Designing a minibinder against platelet-activating factor acetylhydrolase IB subunit beta

The target is platelet-activating factor acetylhydrolase IB subunit beta from Hemiptera, possibly a single domain of it. Its site is a largely hydrophobic surface of helices, strands and loops.

Target sequence: MNPCASPEMRSDEKDGRWISQHKHNLSETKEREPDVLLIGDSIIHHLQLRPVWAELYEPLHCLNFGISGDKTQNVLWRIQNGELDNIRPKVTCFSYPSFFKVPI

Starting binder, 75 residues: PDPLDRLLRAMAEAIRAALERGRPAVVFGPGELGLDLSDEELRRYRDDPRAWEDALLRIVPEDLREALREAARAQ

Co-folded model of the target and the binder:
Amino acid sequence: MNPCASPEMRSDEKDGRWISQHKHNLSETKEREPDVLLIGDSIIHHLQLRPVWAELYEPLHCLNFGISGDKTQNVLWRIQNGELDNIRPKVTCFSYPSFFKVPI
Amino acid sequence: PDPLDRLLRAMAEAIRAALERGRPAVVFGPGELGLDLSDEELRRYRDDPRAWEDALLRIVPEDLREALREAARAQ
Repeated sequence: MNPCASPEMRSDEKDGRWISQHKHNLSETKEREPDVLLIGDSIIHHLQLRPVWAELYEPLHCLNFGISGDKTQNVLWRIQNGELDNIRPKVTCFSYPSFFKVPI
Repeated sequence: PDPLDRLLRAMAEAIRAALERGRPAVVFGPGELGLDLSDEELRRYRDDPRAWEDALLRIVPEDLREALREAARAQ
């Protein structure tokens, strides 16, 4: 059974980083009108630091909701807890590239 | 060329294609994306990237299914 069938917050709250990133994403939903929403893990979170972001992603009006350490049950929880409530992206991209077996 | 950079460029192209065609979603990754999948299905994802698209088609709305098919072709 895939445990992410049940939405949940990330259980590790000791450093508070996951929650802080989620709250930041919620505030972004009130400020932005993206055409594209990216939801993913640490690779997506850090995509904004790469040159390809400015070259190929910014022109598509992307909003980046990648969170380091995020799992699929966490993304279900985030969707159910506000990260899609105030925005109407034309495309939502669910991407967890850290699971690919490709040299990075 | 950097394999991660190539992946991220392919993702951008798939997203751009989805925007152009009016597809609501693109999915990249194995079946750990919050789906009720068996251990056998997860093993198939790991060994065959297209298998995760088939598993998603069982539970997503019809318009999302079409976007997933388009994303697979763009790869």

At the start, the binder's first helix lies across target residues including L47, V52, Y57 and L60, while its strand pairs with the target's backbone from T92 to Y96. Every structure and verdict here comes from computation, and no affinity has been measured. Each variant makes replacements in the best binder so far, the parent, and is compared with it.

1. Q: Would the M11L variant be expected to bind less well than the parent? A: No, about as well. In the first helix, methionine rests against the target's S95, whereas leucine meets C93 in a shifted pose. The two similarly sized hydrophobic side chains seem interchangeable, and the parent stays.

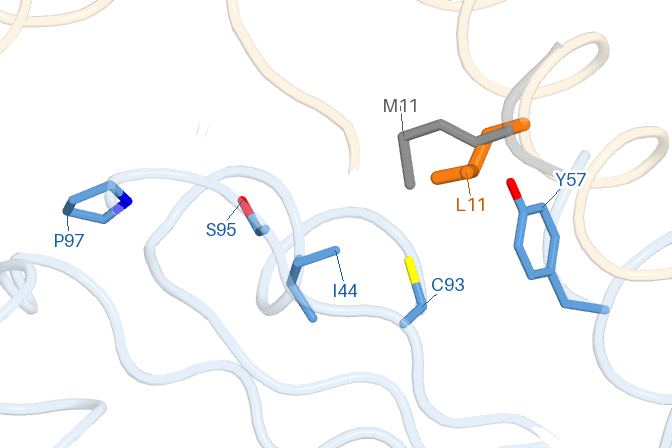
M11L near target C93 and S95, with the old side chain gray, the new one orange and target residues blue. In every panel, a dashed line is a polar contact in that particular model; some don't hold up in repeat predictions, and the text doesn't count them.

2. Q: Would dropping P3D+L42M from the panel mean missing a better binder? A: No, it is predicted to bind about the same. Position 3 gives up a glancing touch on the target's V102, while M42 in the second helix reaches the target's F94 as the pose shifts. The added packing brings no net benefit, so neither replacement is kept.

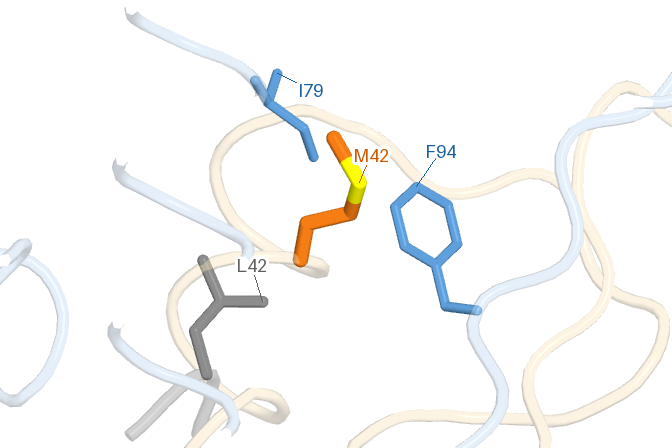
L42M near target I79 and F94, with the old binder laid onto the new pose.

3. Q: Where does L19Y+E32K belong: stronger binder, weaker binder, or no change? A: No change is predicted. The pose moves, and Y19 in the first helix keeps the target's K90 and V91 but trades V36 and L60 for D35. Loop position 32 makes no lasting contact with either charge. The parent stands.

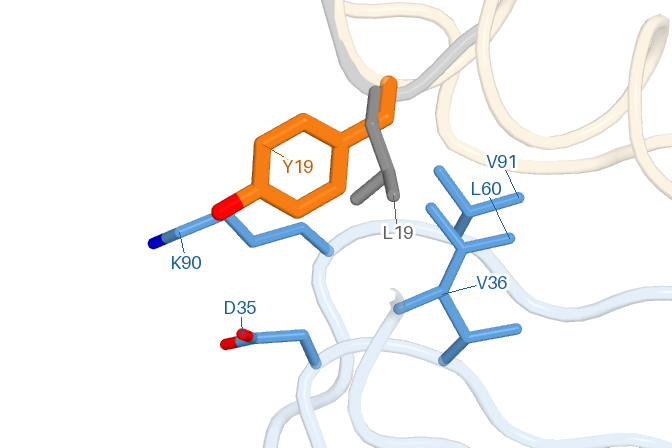
L19Y beside target D35, V36, L60, K90 and V91.

4. Q: Does P49F+W52F compromise recognition of the target? A: No, predicted recognition improves. Neither second-helix position had a steady contact before. In the new pose, F49 lies against the target's Y96 and F52 against T72 and L76, while binder Y45 and D48 also engage. Bringing this helix onto a hydrophobic patch probably helps, though neither replacement can take sole credit. This variant becomes the parent.

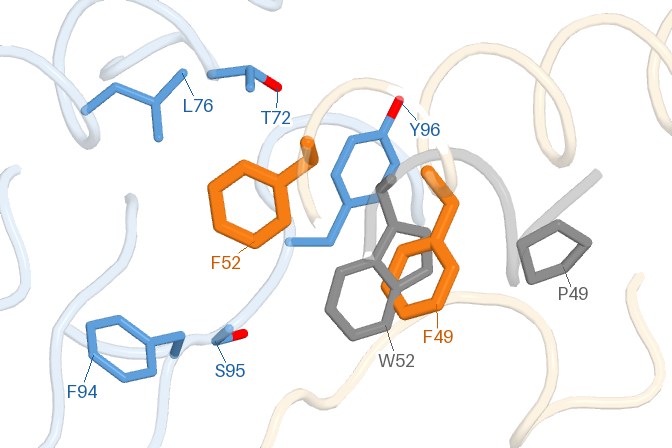
W52F and P49F near target T72, L76 and Y96, with the old binder laid onto the new pose.

5. Q: Does V27H+R58E bind more tightly than the parent? A: No, modelled binding is weaker. On the strand, histidine meets the target's F94 as valine did, but binder V60 loses that ring. Position 58 loses a faint contact with the target's A5. A polar imidazole may suit this greasy spot poorly, although the charge reversal could also matter. Both are discarded.

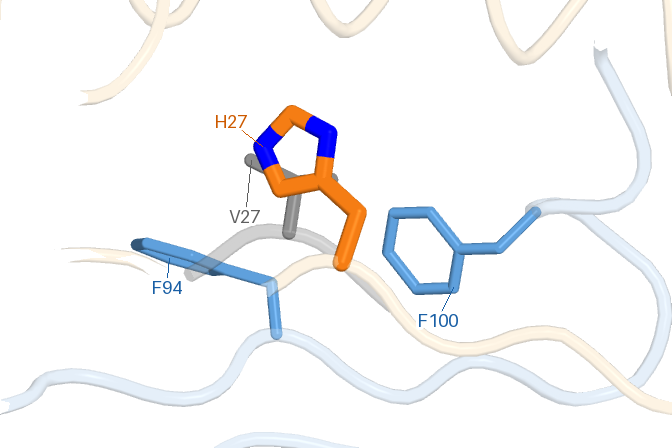
V27H beside target F94 and F100.

6. Q: Would Y45F bind the target less well than the parent? A: No, about as well in the prediction. Removing the hydroxyl from this second-helix residue costs a hydrogen bond to the backbone of the target's F99, but the ring still touches F99 and adds Y96. That bond appears dispensable. The parent keeps Y45.

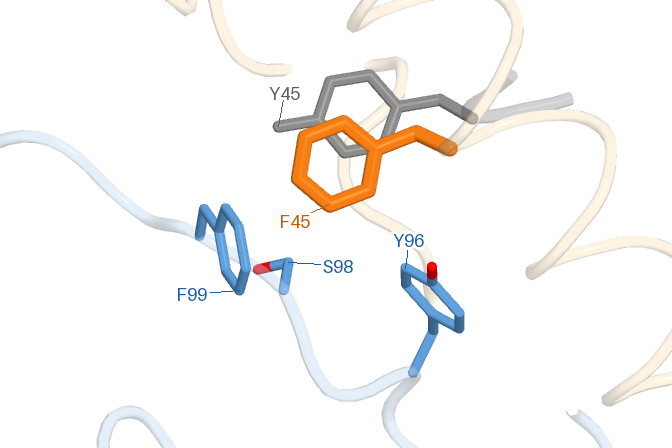
Y45F beside target Y96, S98 and F99.

7. Q: If we drop L64H, do we miss a better binder? A: No, drop it, as predicted binding declines. In the third helix, histidine retains leucine's contact with the target's F94 and adds a hydrogen bond to T92. However, binder L33, Y45 and L68 lose packing on target phenylalanines. The new bond may not repay those losses and the cost of shielding histidine from water.

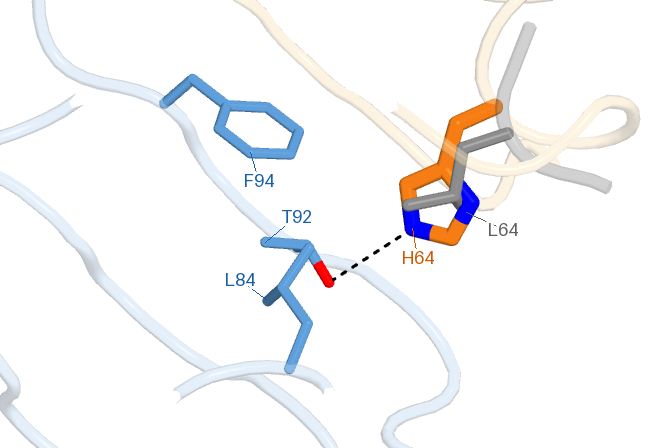
L64H beside target L84, T92 and F94.

8. Q: Is D36E a stronger binder, a weaker binder, or no change? A: No change is computed. This loop position has no lasting target contact with either acid, so an extra methylene has little to act on. Binder V26 loses the target's C93 without evident cost, and the parent remains.

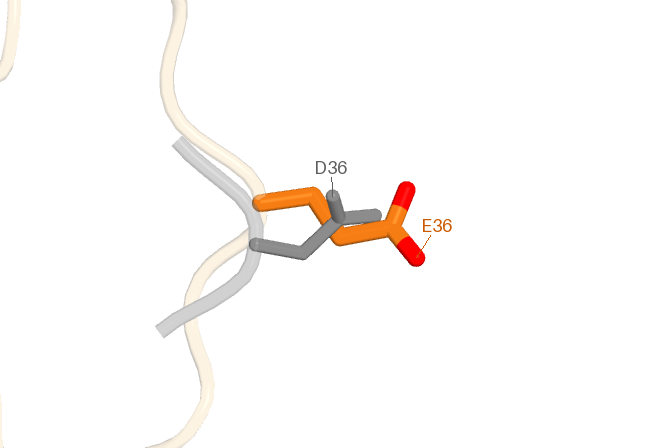
D36E, with no target residue close enough to be drawn.

9. Q: Does L4F+A55D harm recognition? A: No, predicted recognition is unaffected. In the first helix, F4 covers the same target residues as leucine: I43, R50 and V102. In the second, D55 keeps the target's L76 but loses A5. The larger ring finds no new partner, and the pair is not adopted.

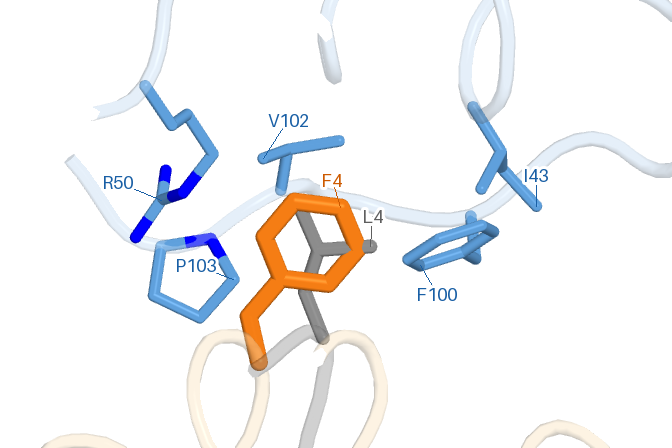
L4F near target I43, R50 and V102.

10. Q: Does L4M+L68V bind more tightly than the parent? A: No, computed binding is essentially unchanged. M4 holds the target's I43 and R50 but lets go of V102, and the shorter V68 in the third helix still reaches the target's F94. Both positions seem tolerant of other hydrophobic shapes. We keep the parent.

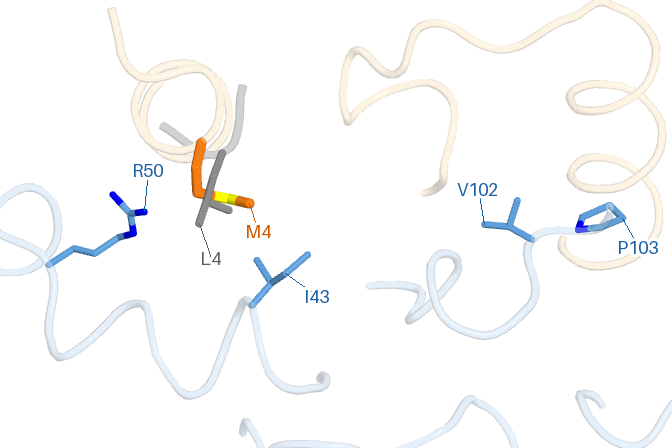
L4M near target I43, R50 and V102.

11. Q: Would L7N+L56Y bind less well than the parent? A: Yes, it is expected to. In the first helix, position 7 loses its light touch on the target's F100. In the second, Y56 keeps the target's F94 but exchanges L76 for I79. The pose shifts, and binder A25 takes over the pairing with target T92 from P24 and V26. Tyrosine's bulk or asparagine's polarity could be responsible, and neither is kept.

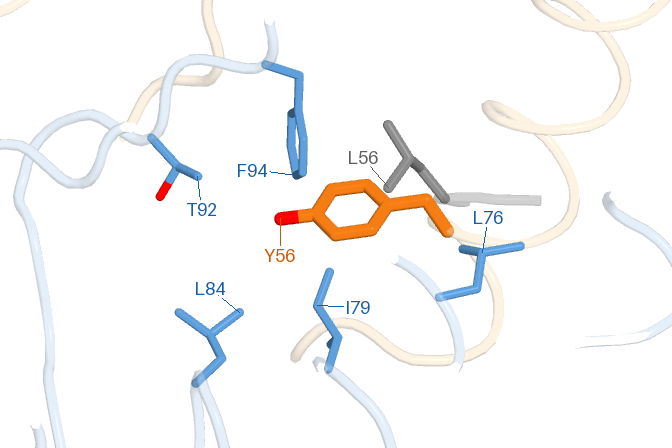
L56Y beside target L76, I79 and F94.

12. Q: Would leaving out D47L+F49L cost us a better binder? A: No, the model has it binding about the same. Position 47 loses a marginal contact with the target's N2, while leucine at 49 sits on Y96 as phenylalanine did. An aromatic ring at 49 therefore seems unnecessary for that contact. The parent is unchanged.

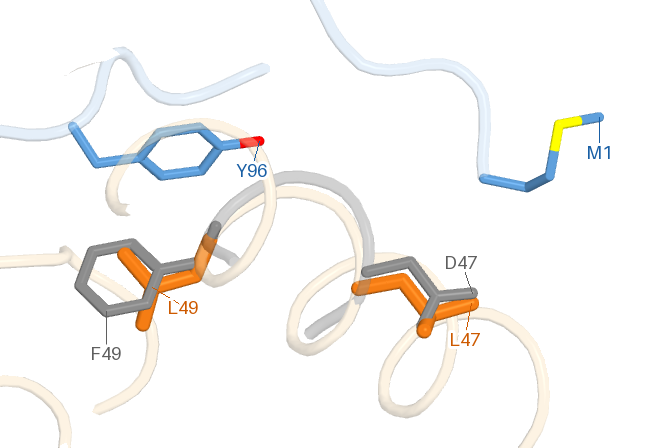
F49L and D47L near target M1 and Y96.

13. Q: Which bin takes D2S+L64Y: stronger, weaker, or no change? A: No change, by prediction. Near the binder's tip, S2 gives up the salt bridge to the target's R50 and only grazes I104. Y64 keeps the target's F94 and hydrogen-bonds to T92, as histidine did, but also packs against T92. That extra packing may explain why tyrosine is tolerated, though D2S clouds the comparison. Neither is carried forward.

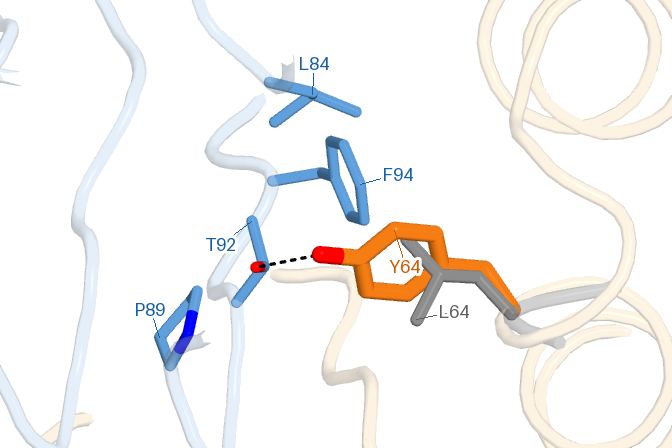
L64Y beside target L84, T92 and F94.

14. Q: Does L68M compromise recognition? A: No, modelled recognition holds steady. Methionine loses leucine's contact with the target's F94, while contacts along the binder's second helix rearrange. This third-helix contact looks peripheral, and L68 stays.

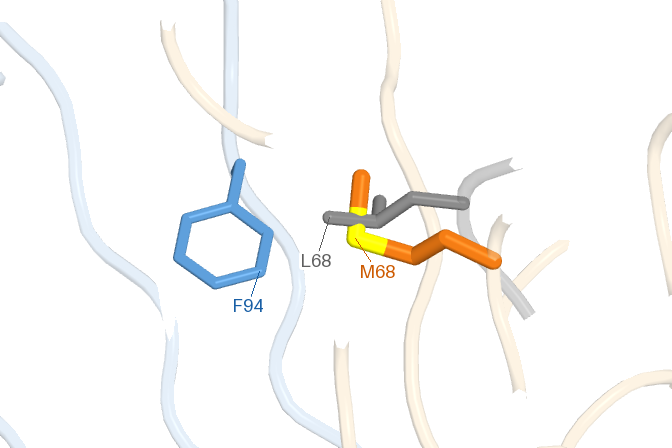
L68M near target F94.

15. Q: Does R23K+R58T bind more tightly than the parent? A: No, predicted binding is essentially the same. In the loop before the strand, lysine preserves arginine's charge and its slight contact with the target's K90 and V91. T58 no longer brushes the target's A5. Neither arginine seems essential, but the parent retains both.

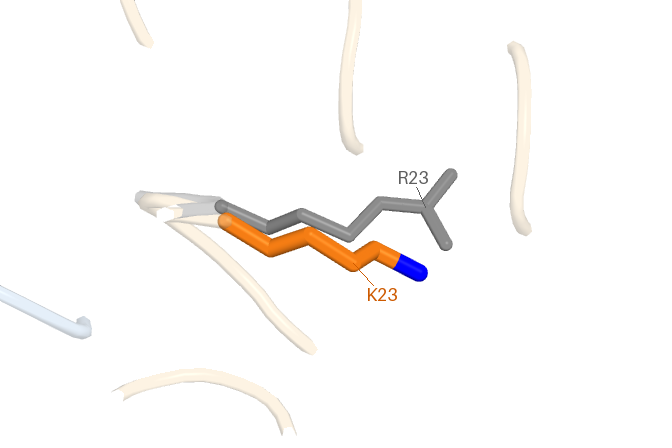
R23K, with no target residue near enough to appear.

16. Q: Would R23A+P61F bind less well than the parent? A: Yes, less well in the model. A23 still skims the target's K90 and V91, and F61 loses proline's faint contact with L84. Such small direct changes do not explain the decline. Removing a loop proline might unsettle the binder, whose L4, L19 and D48 each lose a contact. The variant is set aside.

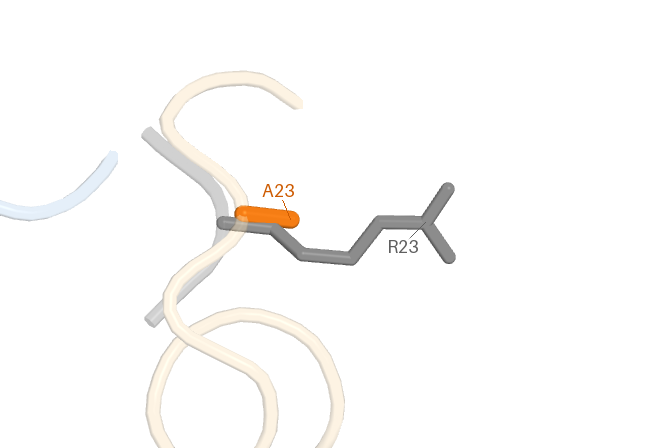
R23A, with no target residue within drawing distance.

17. Q: Would dropping L8F+L56Y mean missing a better binder? A: No, drop it, since computed binding falls. F8 in the first helix keeps leucine's contacts and adds the target's I43, while Y56 adds I79 to L76 and F94. Yet binder L4, I15 and D48 lose contacts, perhaps through crowding. Both variants containing L56Y fare worse, which casts suspicion on it, although it is never tested alone.

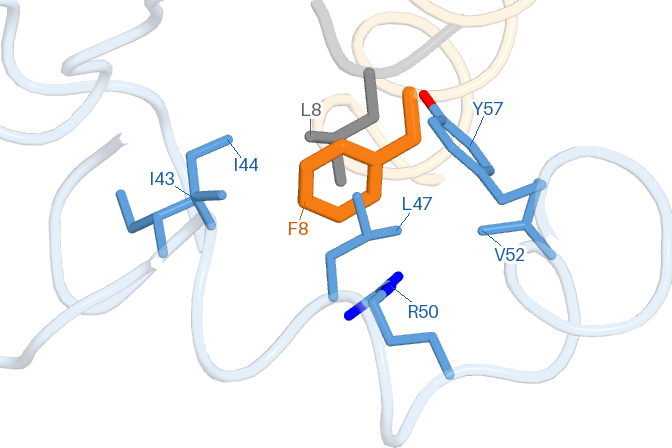
L8F among target I43, L47, R50, V52 and Y57.

18. Q: How does Y45L sort: stronger binder, weaker binder, or no change? A: A stronger predicted binder. Leucine gives up both the hydrogen bond and the packing with the target's F99 and settles against Y96. Phenylalanine also lacked the bond and reached Y96 without any gain, so leucine's smaller, branched shape may be what suits this spot. Y45L joins the parent.

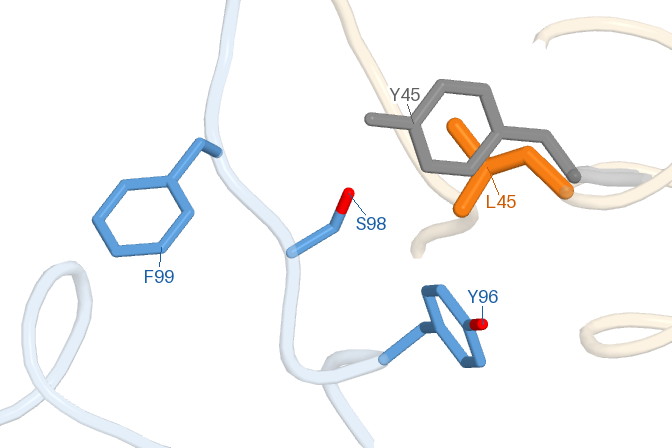
Y45L beside target Y96, S98 and F99.

19. Q: Does L33R+A55G compromise recognition? A: No, it is predicted to improve. Loop position 33 trades packing on the target's F100 for a hydrogen bond to Y96, and G55 only grazes A5 and L76, which alanine rested against. The pose shifts: binder M11 meets the target's Y57 and C93, while P24 and V26 release T92. Arginine's bond or the room left by glycine may favor this seating, but their effects cannot be separated. Both are kept.

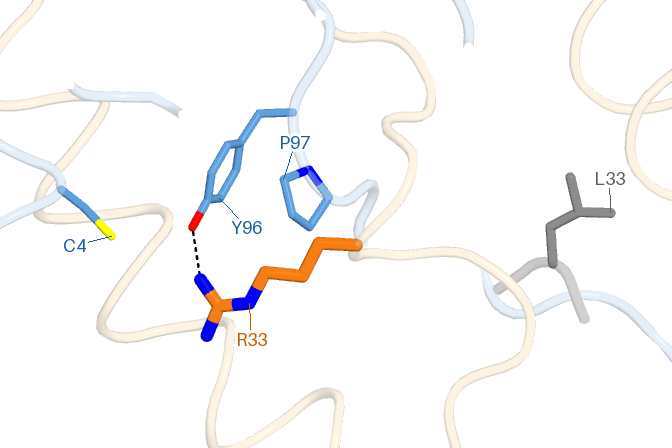
L33R near target C4, Y96 and P97, with the old binder laid onto the new pose.

The best design overall carries L33R+Y45L+P49F+W52F+A55G. It is predicted to bind far better than the start, with a confidently modelled interface.

Final binder: PDPLDRLLRAMAEAIRAALERGRPAVVFGPGERGLDLSDEELRRLRDDFRAFEDGLLRIVPEDLREALREAARAQ

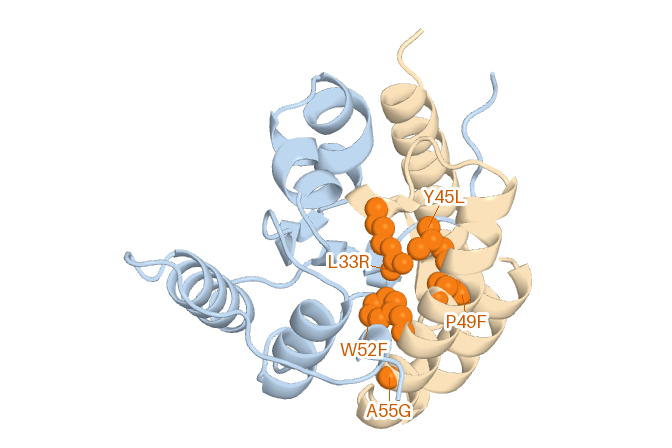
The whole final complex, with the target pale blue, the binder pale orange and side chains that differ from the start as orange spheres.

What does this target want? The predictions favor a hydrophobic first-helix face, with binder L4, L8, M11, A12, I15 and L19 covering the target from I43 and L47 through Y57 and L60 to V91. At its edge, binder D2 and R9 form salt bridges with target R50 and E55, though the first appears expendable. They also favor backbone pairing, finally made by binder A25, V27 and G29 with the target's K90, T92, F94 and Y96.

On the second helix, they favor leucine at 45, a hydrophobic side chain at 49 against the target's Y96, and F52 and L56 over the target's L76 and F94. Arginine at 33 is favored together with glycine at 55.

The clearest thing to avoid is histidine at 64. Tyrosine at 56 and the pairs V27H+R58E and R23A+P61F also warrant caution. In these models, an added hydrogen bond or a larger side chain is no guarantee of improvement, and the fit of the whole interface appears to matter more.